Side-chain replacements in a nanobody modelled against a Rhodobacterales toxin

The surface covered by the nanobody was a largely helical face of a toxin from Rhodobacterales, together with an adjoining strand. It presented aromatic and aliphatic side chains interspersed with charged ones.

Target sequence: MPETPKEVRLSPRAVSDLEAIWLYTFETWSLEQAETYHRSIIARLDRLARGELDGADAGHIRARYRKLAVGSHIAFYRETDFGVEVIRILHQAMDFDRHF

Starting nanobody sequence: QVQLQESGGGLVQAGGSLRLSCAASGSTYGILLSGWYRQAPGKEREFVAGILSGGAKFYADSVKGRFTISRDNAKNTVYLQMNSLKPEDTAVYYCAVLGWLQSSDNVINVSDSDYWGQGTQVTVSS

A model of the two together, with the target as the first chain:
Amino acid sequence: MPETPKEVRLSPRAVSDLEAIWLYTFETWSLEQAETYHRSIIARLDRLARGELDGADAGHIRARYRKLAVGSHIAFYRETDFGVEVIRILHQAMDFDRHF
Amino acid sequence: QVQLQESGGGLVQAGGSLRLSCAASGSTYGILLSGWYRQAPGKEREFVAGILSGGAKFYADSVKGRFTISRDNAKNTVYLQMNSLKPEDTAVYYCAVLGWLQSSDNVINVSDSDYWGQGTQVTVSS
Repeated sequence: MPETPKEVRLSPRAVSDLEAIWLYTFETWSLEQAETYHRSIIARLDRLARGELDGADAGHIRARYRKLAVGSHIAFYRETDFGVEVIRILHQAMDFDRHF
Repeated sequence: QVQLQESGGGLVQAGGSLRLSCAASGSTYGILLSGWYRQAPGKEREFVAGILSGGAKFYADSVKGRFTISRDNAKNTVYLQMNSLKPEDTAVYYCAVLGWLQSSDNVINVSDSDYWGQGTQVTVSS
């Protein structure tokens, strides 16, 4: 029997975060860097949902939130029955309290 | 699966204009990036223009101010308006779909597949 699928779901704000990250990376460095960085973020989130990675507690921001470093960003997520839901993907230098 | 069909290529004199179209069909939900690449004989494929799902547009330096990318979501079609064409723009132009967020709930299905069209020839004569 195949294993139960594990999913990464993105909130609408997390989708917008990814788009902003892609555009910023393109404008600052290059198309190649934007593509590589985007794929690295997606790959880490997939590994997280598969149980290959584990994040840290972020309950001080919201109950049941967790966080995972993805490059120079932090993915804030919660665990679900089918995997993980990513709420935001914010640059590590941001004041996170102001973005929730 | 996404299928991409380019059209609008052809022969044009320098200074002229062409509009390329890329119609997408199949599973188009969750497309992060659509864009155009080109490849001239003996050269590497190079980026031309892209549009993110949220509408932000970006261009290679060599085409800024001359080319405009746009999207018609009702038709699932991306356009490249090419003005002030130069012989250096001669190439096969490819439509591509990169980056996936698949489903109505923004669920990521991890796929390594980028999708490419077959290409359309643009030839700019002096």

All structures were modelled, so every effect on binding described here is a prediction and not a measurement. Numbering is sequential along each chain and follows no antibody scheme. Each design was compared with its parent, the best nanobody up to that point.

1. F58V, in CDR2, improved predicted binding. The phenylalanine had rested against target W22, L23 and F26, and valine kept the aromatic partners while losing L23. Elsewhere, binder L98 gained contact with target E35 and binder L52 lost contact with target E19. A compact hydrophobic group may have fitted more easily beside the target's rings. This design became the parent.

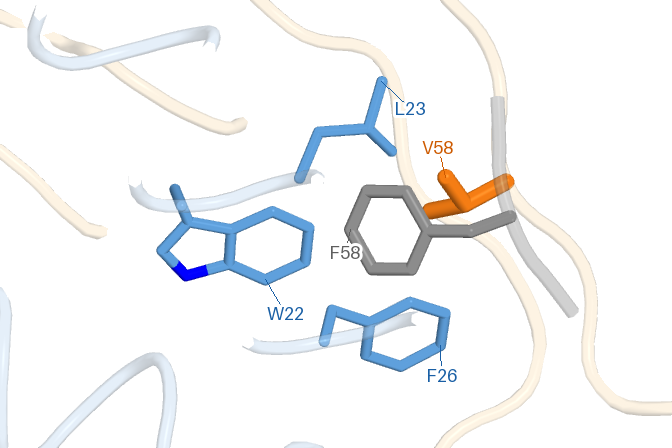
F58V beside target W22, L23 and F26, with the old side chain gray, the new one orange and target residues blue. Each close-up shows one of several predicted models, with close polar atoms joined by dashes; only those that persist from model to model count as bonds in the text.

2. With N106E, in CDR3, predicted binding was unchanged. The asparagine's backbone had bonded to target L10 in the starting model, but it had no persistent contact in the parent, and neither did glutamate. The added charge apparently found no partner, and the parent was kept.

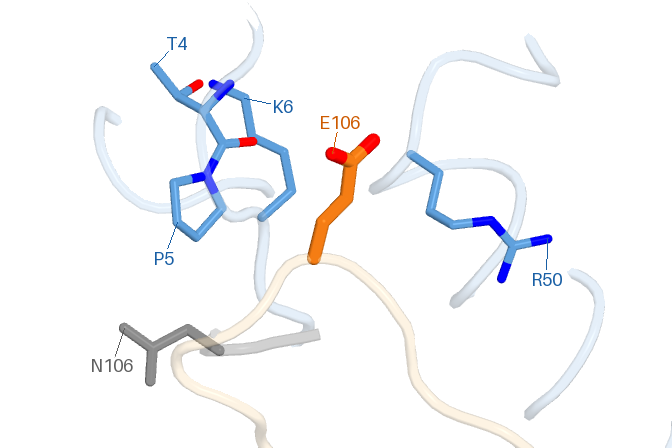
N106E near target T4, P5, K6 and R50, with the old binder laid onto the new pose.

3. The CDR1 pair L32M and L33F left the modelled interaction about as strong as before. Methionine retained leucine's contacts with target E19, W22 and H38 but missed L18, while phenylalanine at 33 simply took over the packing on target W22. Neither reached new surface, and neither was retained.

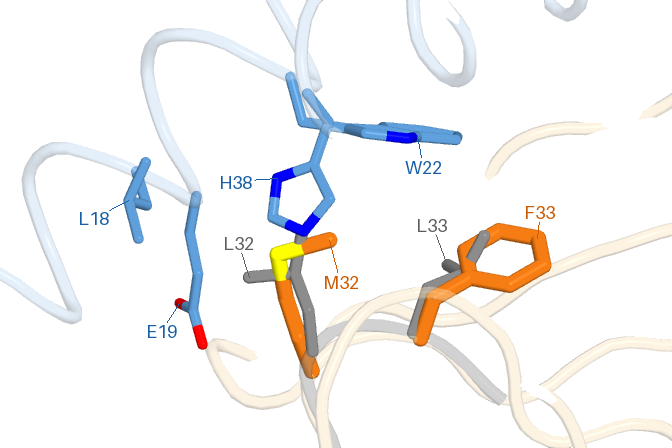
L32M and L33F with target L18, E19, W22 and H38.

4. When L32F in CDR1 was combined with S113L in CDR3, the modelled interaction became stronger. Phenylalanine met the same target residues as leucine (L18, E19, W22 and H38), perhaps filling the space among them more fully. L113 reached target I42, adding nonpolar packing where serine had made no lasting contact. Both were carried forward, although their contributions could not be separated.

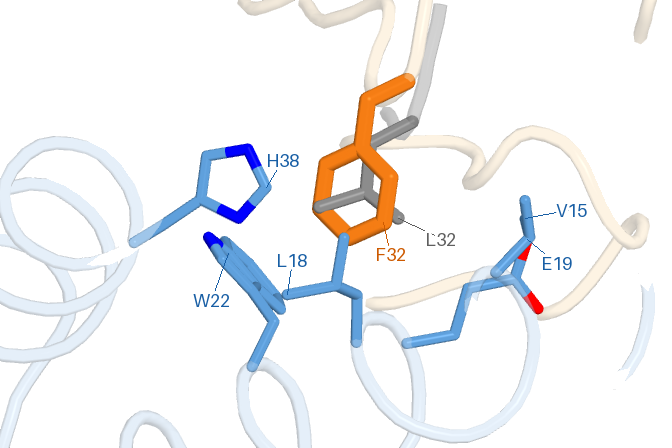
L32F among target V15, L18, E19, W22 and H38.

5. S53H in CDR2, with Q102W and L113Q in CDR3, made no appreciable difference to predicted binding. Histidine kept the backbone hydrogen bond to target E19 but lost serine's side-chain bond. Position 102 remained unengaged, Q113 gave up target I42, and binder W100 lost target V15. These contacts were either dispensable here or offset in ways that were not evident. The parent stood.

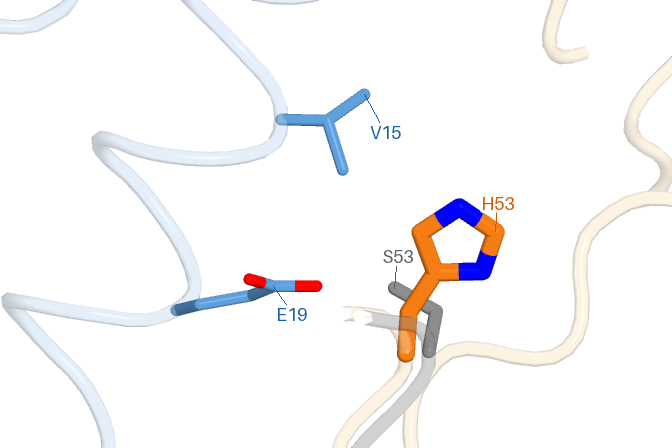
S53H beside target V15 and E19.

6. Q102E alone also left predicted binding unchanged. Neither glutamine nor glutamate held a contact with the target, so the charge probably faced solvent. It was not adopted.

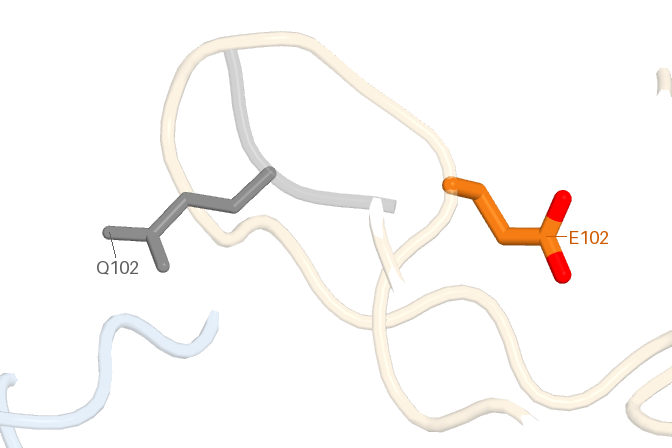
Q102E, with the old binder laid onto the new pose and no target residue near enough to draw.

7. The design carrying S53Y and the CDR3 replacement D105N was predicted to bind about as tightly as its parent. Tyrosine preserved the backbone bond to target E19 and traded serine's side-chain bond for packing on target V15, possibly an even exchange. Position 105 had no stable contact in either form. Both replacements were set aside.

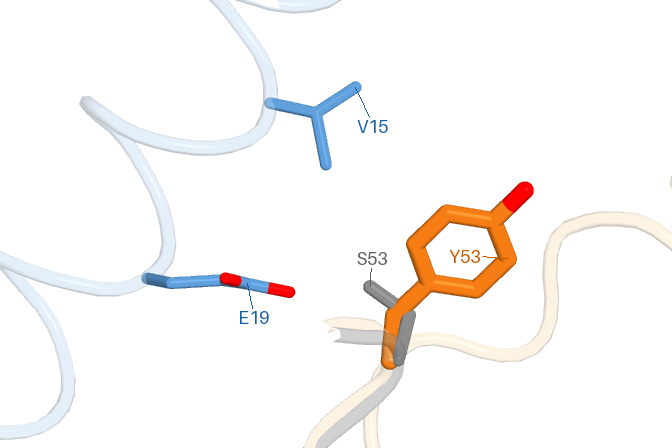
S53Y beside target V15 and E19.

8. Pairing D105N with V110S, also in CDR3, had no clear effect on predicted binding. Valine had lain against target I42 and D46, whereas the smaller serine met target A43. Position 105 again made no lasting contact, and the parent was retained.

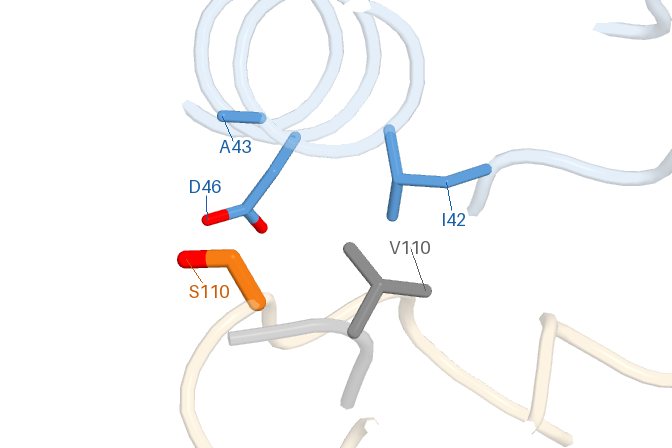
V110S near target I42, A43 and D46.

9. Predicted binding was likewise unchanged by V110R. Arginine lost valine's packing on target I42 and D46 and formed no persistent salt bridge with the aspartate. Together with the serine design, this suggested that valine's packing contributed little. The parent remained in place.

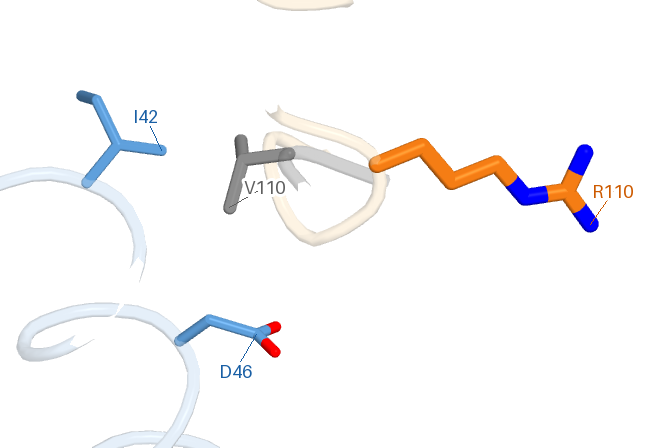
V110R near target I42 and D46.

10. With G99L, in CDR3, the nanobody was predicted to bind more tightly. Glycine had made no steady contact, whereas L99 formed a backbone hydrogen bond to target H38, and binder V110 gained packing on target A43. Because the new bond came from the main chain, leucine may have acted by restricting a flexible loop to a suitable shape. This design became the parent.

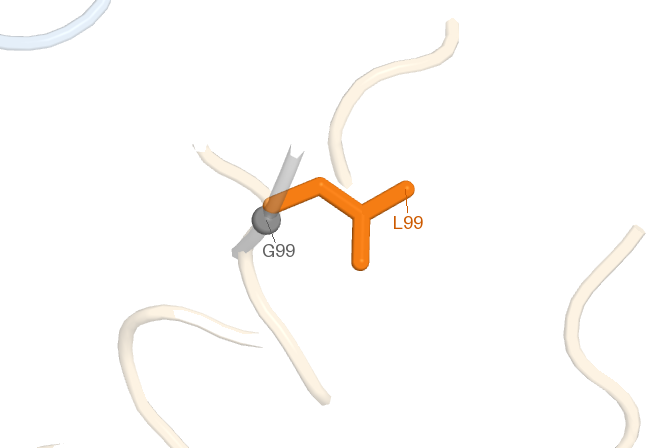
G99L, with no target residue near enough to draw.

11. F32L, the CDR2 replacement L52Y and L113Q together made the modelled interaction much weaker. F32 had touched target L18, E19, W22 and H38, and L52 had touched target E19, W22 and L23; each successor kept only W22. Q113 lost leucine's packing on target R39 and I42. The pose shifted, breaking the backbone bonds from binder S53 and G54 to target E19, and new CDR3 contacts, including a salt bridge from binder D112 to target R39, did not compensate. Since L32 and Q113 had each been tolerated earlier, crowding by tyrosine was a plausible but unisolated cause. The design was discarded.

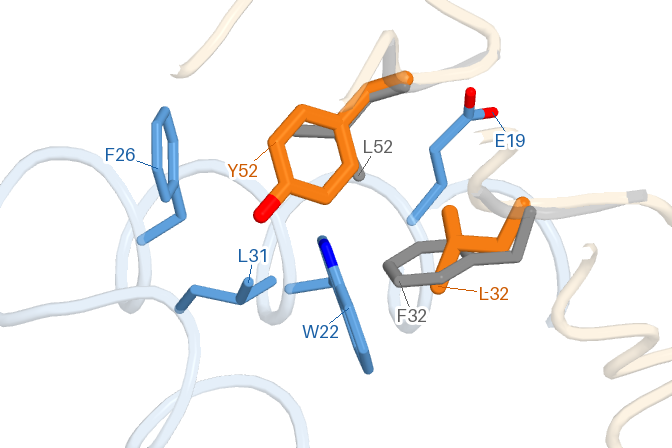
L52Y and F32L with target E19, W22, F26 and L31, the old binder laid onto the new pose.

12. Predicted binding was reduced by F32W together with L101M and D114K in CDR3. Tryptophan kept phenylalanine's partners, and methionine lost only a marginal contact with target V8. The charge reversal at 114 exchanged a salt bridge to target R39 for one to target E35. The binder moved, gaining contacts around the target's strand but losing those of binder L98 and L99 with target H38 and the backbone bond from binder S53 to target E19. Either the larger ring or the reversed charge could have displaced it. None of the replacements was kept.

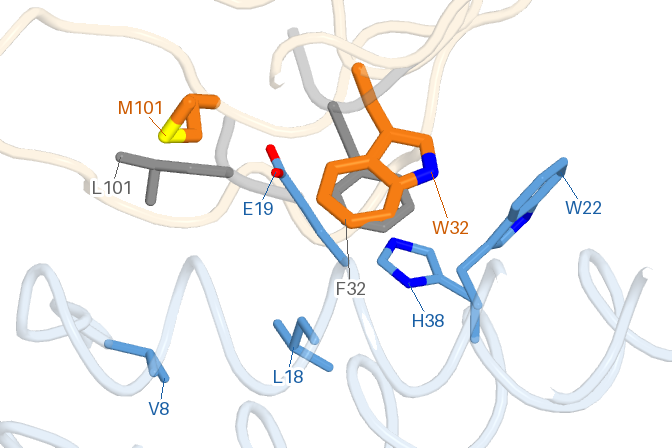
F32W and L101M with target V8, L18, E19, W22 and H38.

13. The CDR3 replacements Q102L, I108S and V110P strengthened the modelled interaction. Unlike glutamine, L102 packed on target I42 and D46, the surface that I108 had covered, while S108 only grazed D46. Proline preserved the backbone bond that V110 had by then formed to target R39, and packed on that arginine instead of target A43. Binder W100 also gained target R9, although binder Y37 lost target L31. Leucine seemed to take over isoleucine's role, with proline perhaps stiffening the loop. All three were carried forward, with no separate test of any.

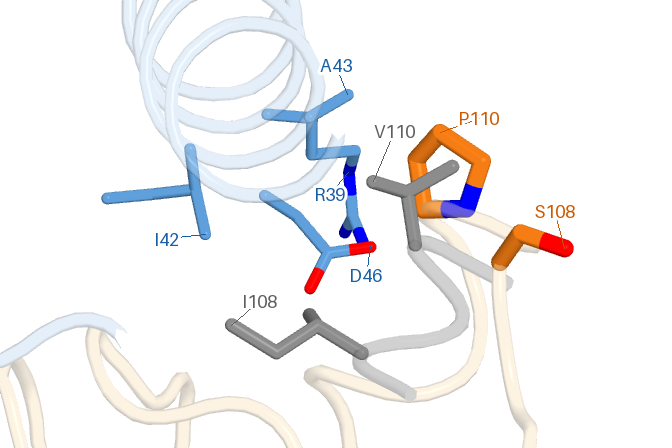
V110P and I108S with target R39, I42, A43 and D46.

14. A56T in CDR2, with L101T and S104P in CDR3, left predicted binding essentially unchanged. Position 56 still only brushed target L23, and T101 lost leucine's faint contact with target V8. Proline settled against target P5, which serine had scarcely reached, while binder L52 lost target L23. These small exchanges may have balanced, and the parent was kept.

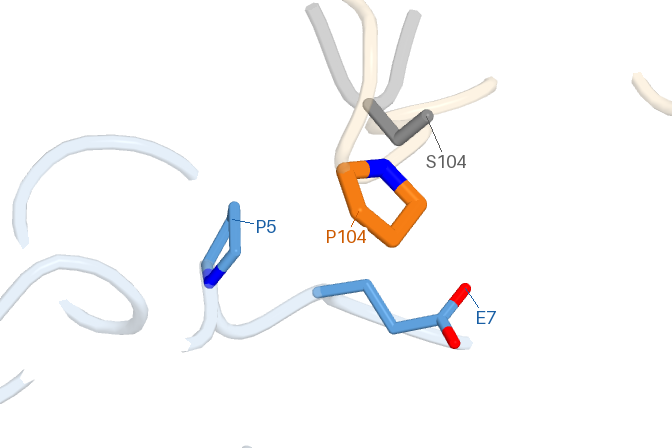
S104P near target P5 and E7.

15. The design with G54S in CDR2 and W100L in CDR3 was predicted to bind more weakly. Serine retained glycine's backbone bond to target E19 and added a side-chain bond. Leucine kept tryptophan's contacts with target L10 and V15 but not R9. The smaller side chain may have covered this patch less well, or serine may have strained a turn suited to glycine. Neither was adopted.

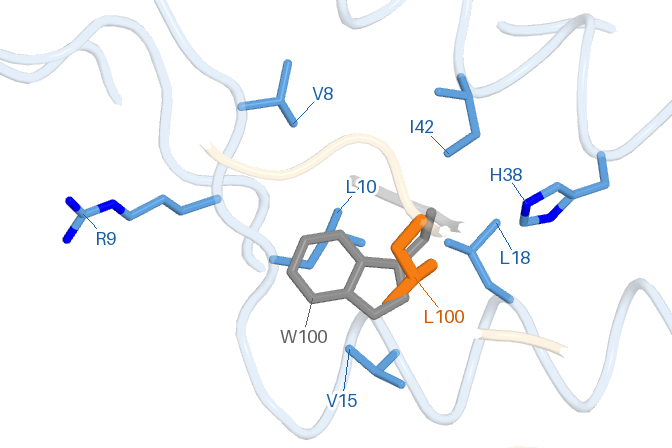
W100L among target V8, R9, L10, V15, L18, H38 and I42.

16. S53I produced no clear change in predicted binding, and the parent stood. Serine now only skimmed target V15 and E19, whereas isoleucine packed on V15. Binder W100 lost target R9, so either the gain offset this loss or neither contact mattered much.

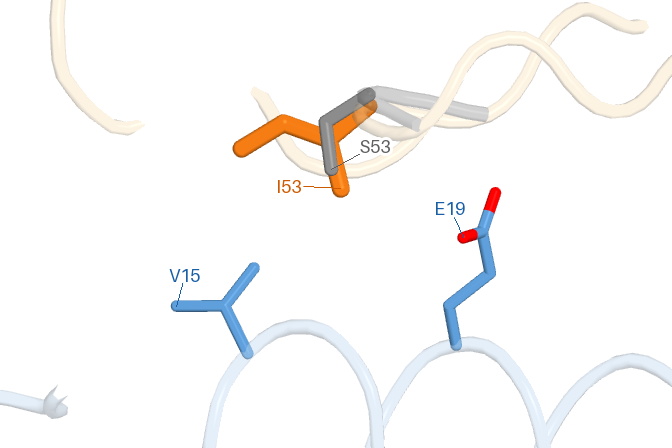
S53I beside target V15 and E19.

Design 13 was the best overall, carrying L32F, F58V, G99L, Q102L, I108S, V110P and S113L. Its interface was modelled with confidence, and it was predicted to bind far more tightly than the starting nanobody.

Final nanobody sequence: QVQLQESGGGLVQAGGSLRLSCAASGSTYGIFLSGWYRQAPGKEREFVAGILSGGAKVYADSVKGRFTISRDNAKNTVYLQMNSLKPEDTAVYYCAVLLWLLSSDNVSNPSDLDYWGQGTQVTVSS

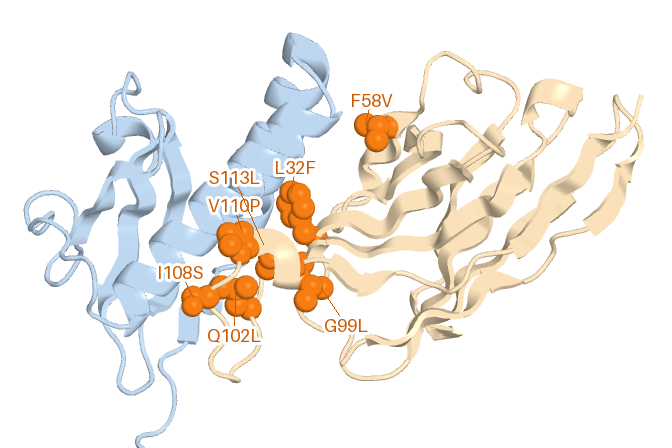
The final complex, with the target pale blue, the binder pale orange and side chains that differ from the start shown as orange spheres.

The predictions favored hydrophobic side chains of suitable size around target W22 and F26: phenylalanine at binder 32, leucine at 33 and 52, and valine at 58, with framework F47 alongside. In CDR3 they favored leucine at 99, whose backbone bonded to target H38, tryptophan at 100 over target L10 and V15, and leucines at 102 and 113 around target I42, accompanied by S108 and P110. Polar anchors ran from the backbone of binder G54 to target E19, from binder Y37 to target E35, and from binder D114 to target R39. Only the replacements at 58 and 99 improved predicted binding in isolation. Binder position 53 tolerated varied side chains, and new charges at 102, 106 or 110 brought no gain. The predictions argued against the combinations that enlarged 52, enlarged 32 to tryptophan while reversing the charge at 114, or shrank W100 while replacing G54.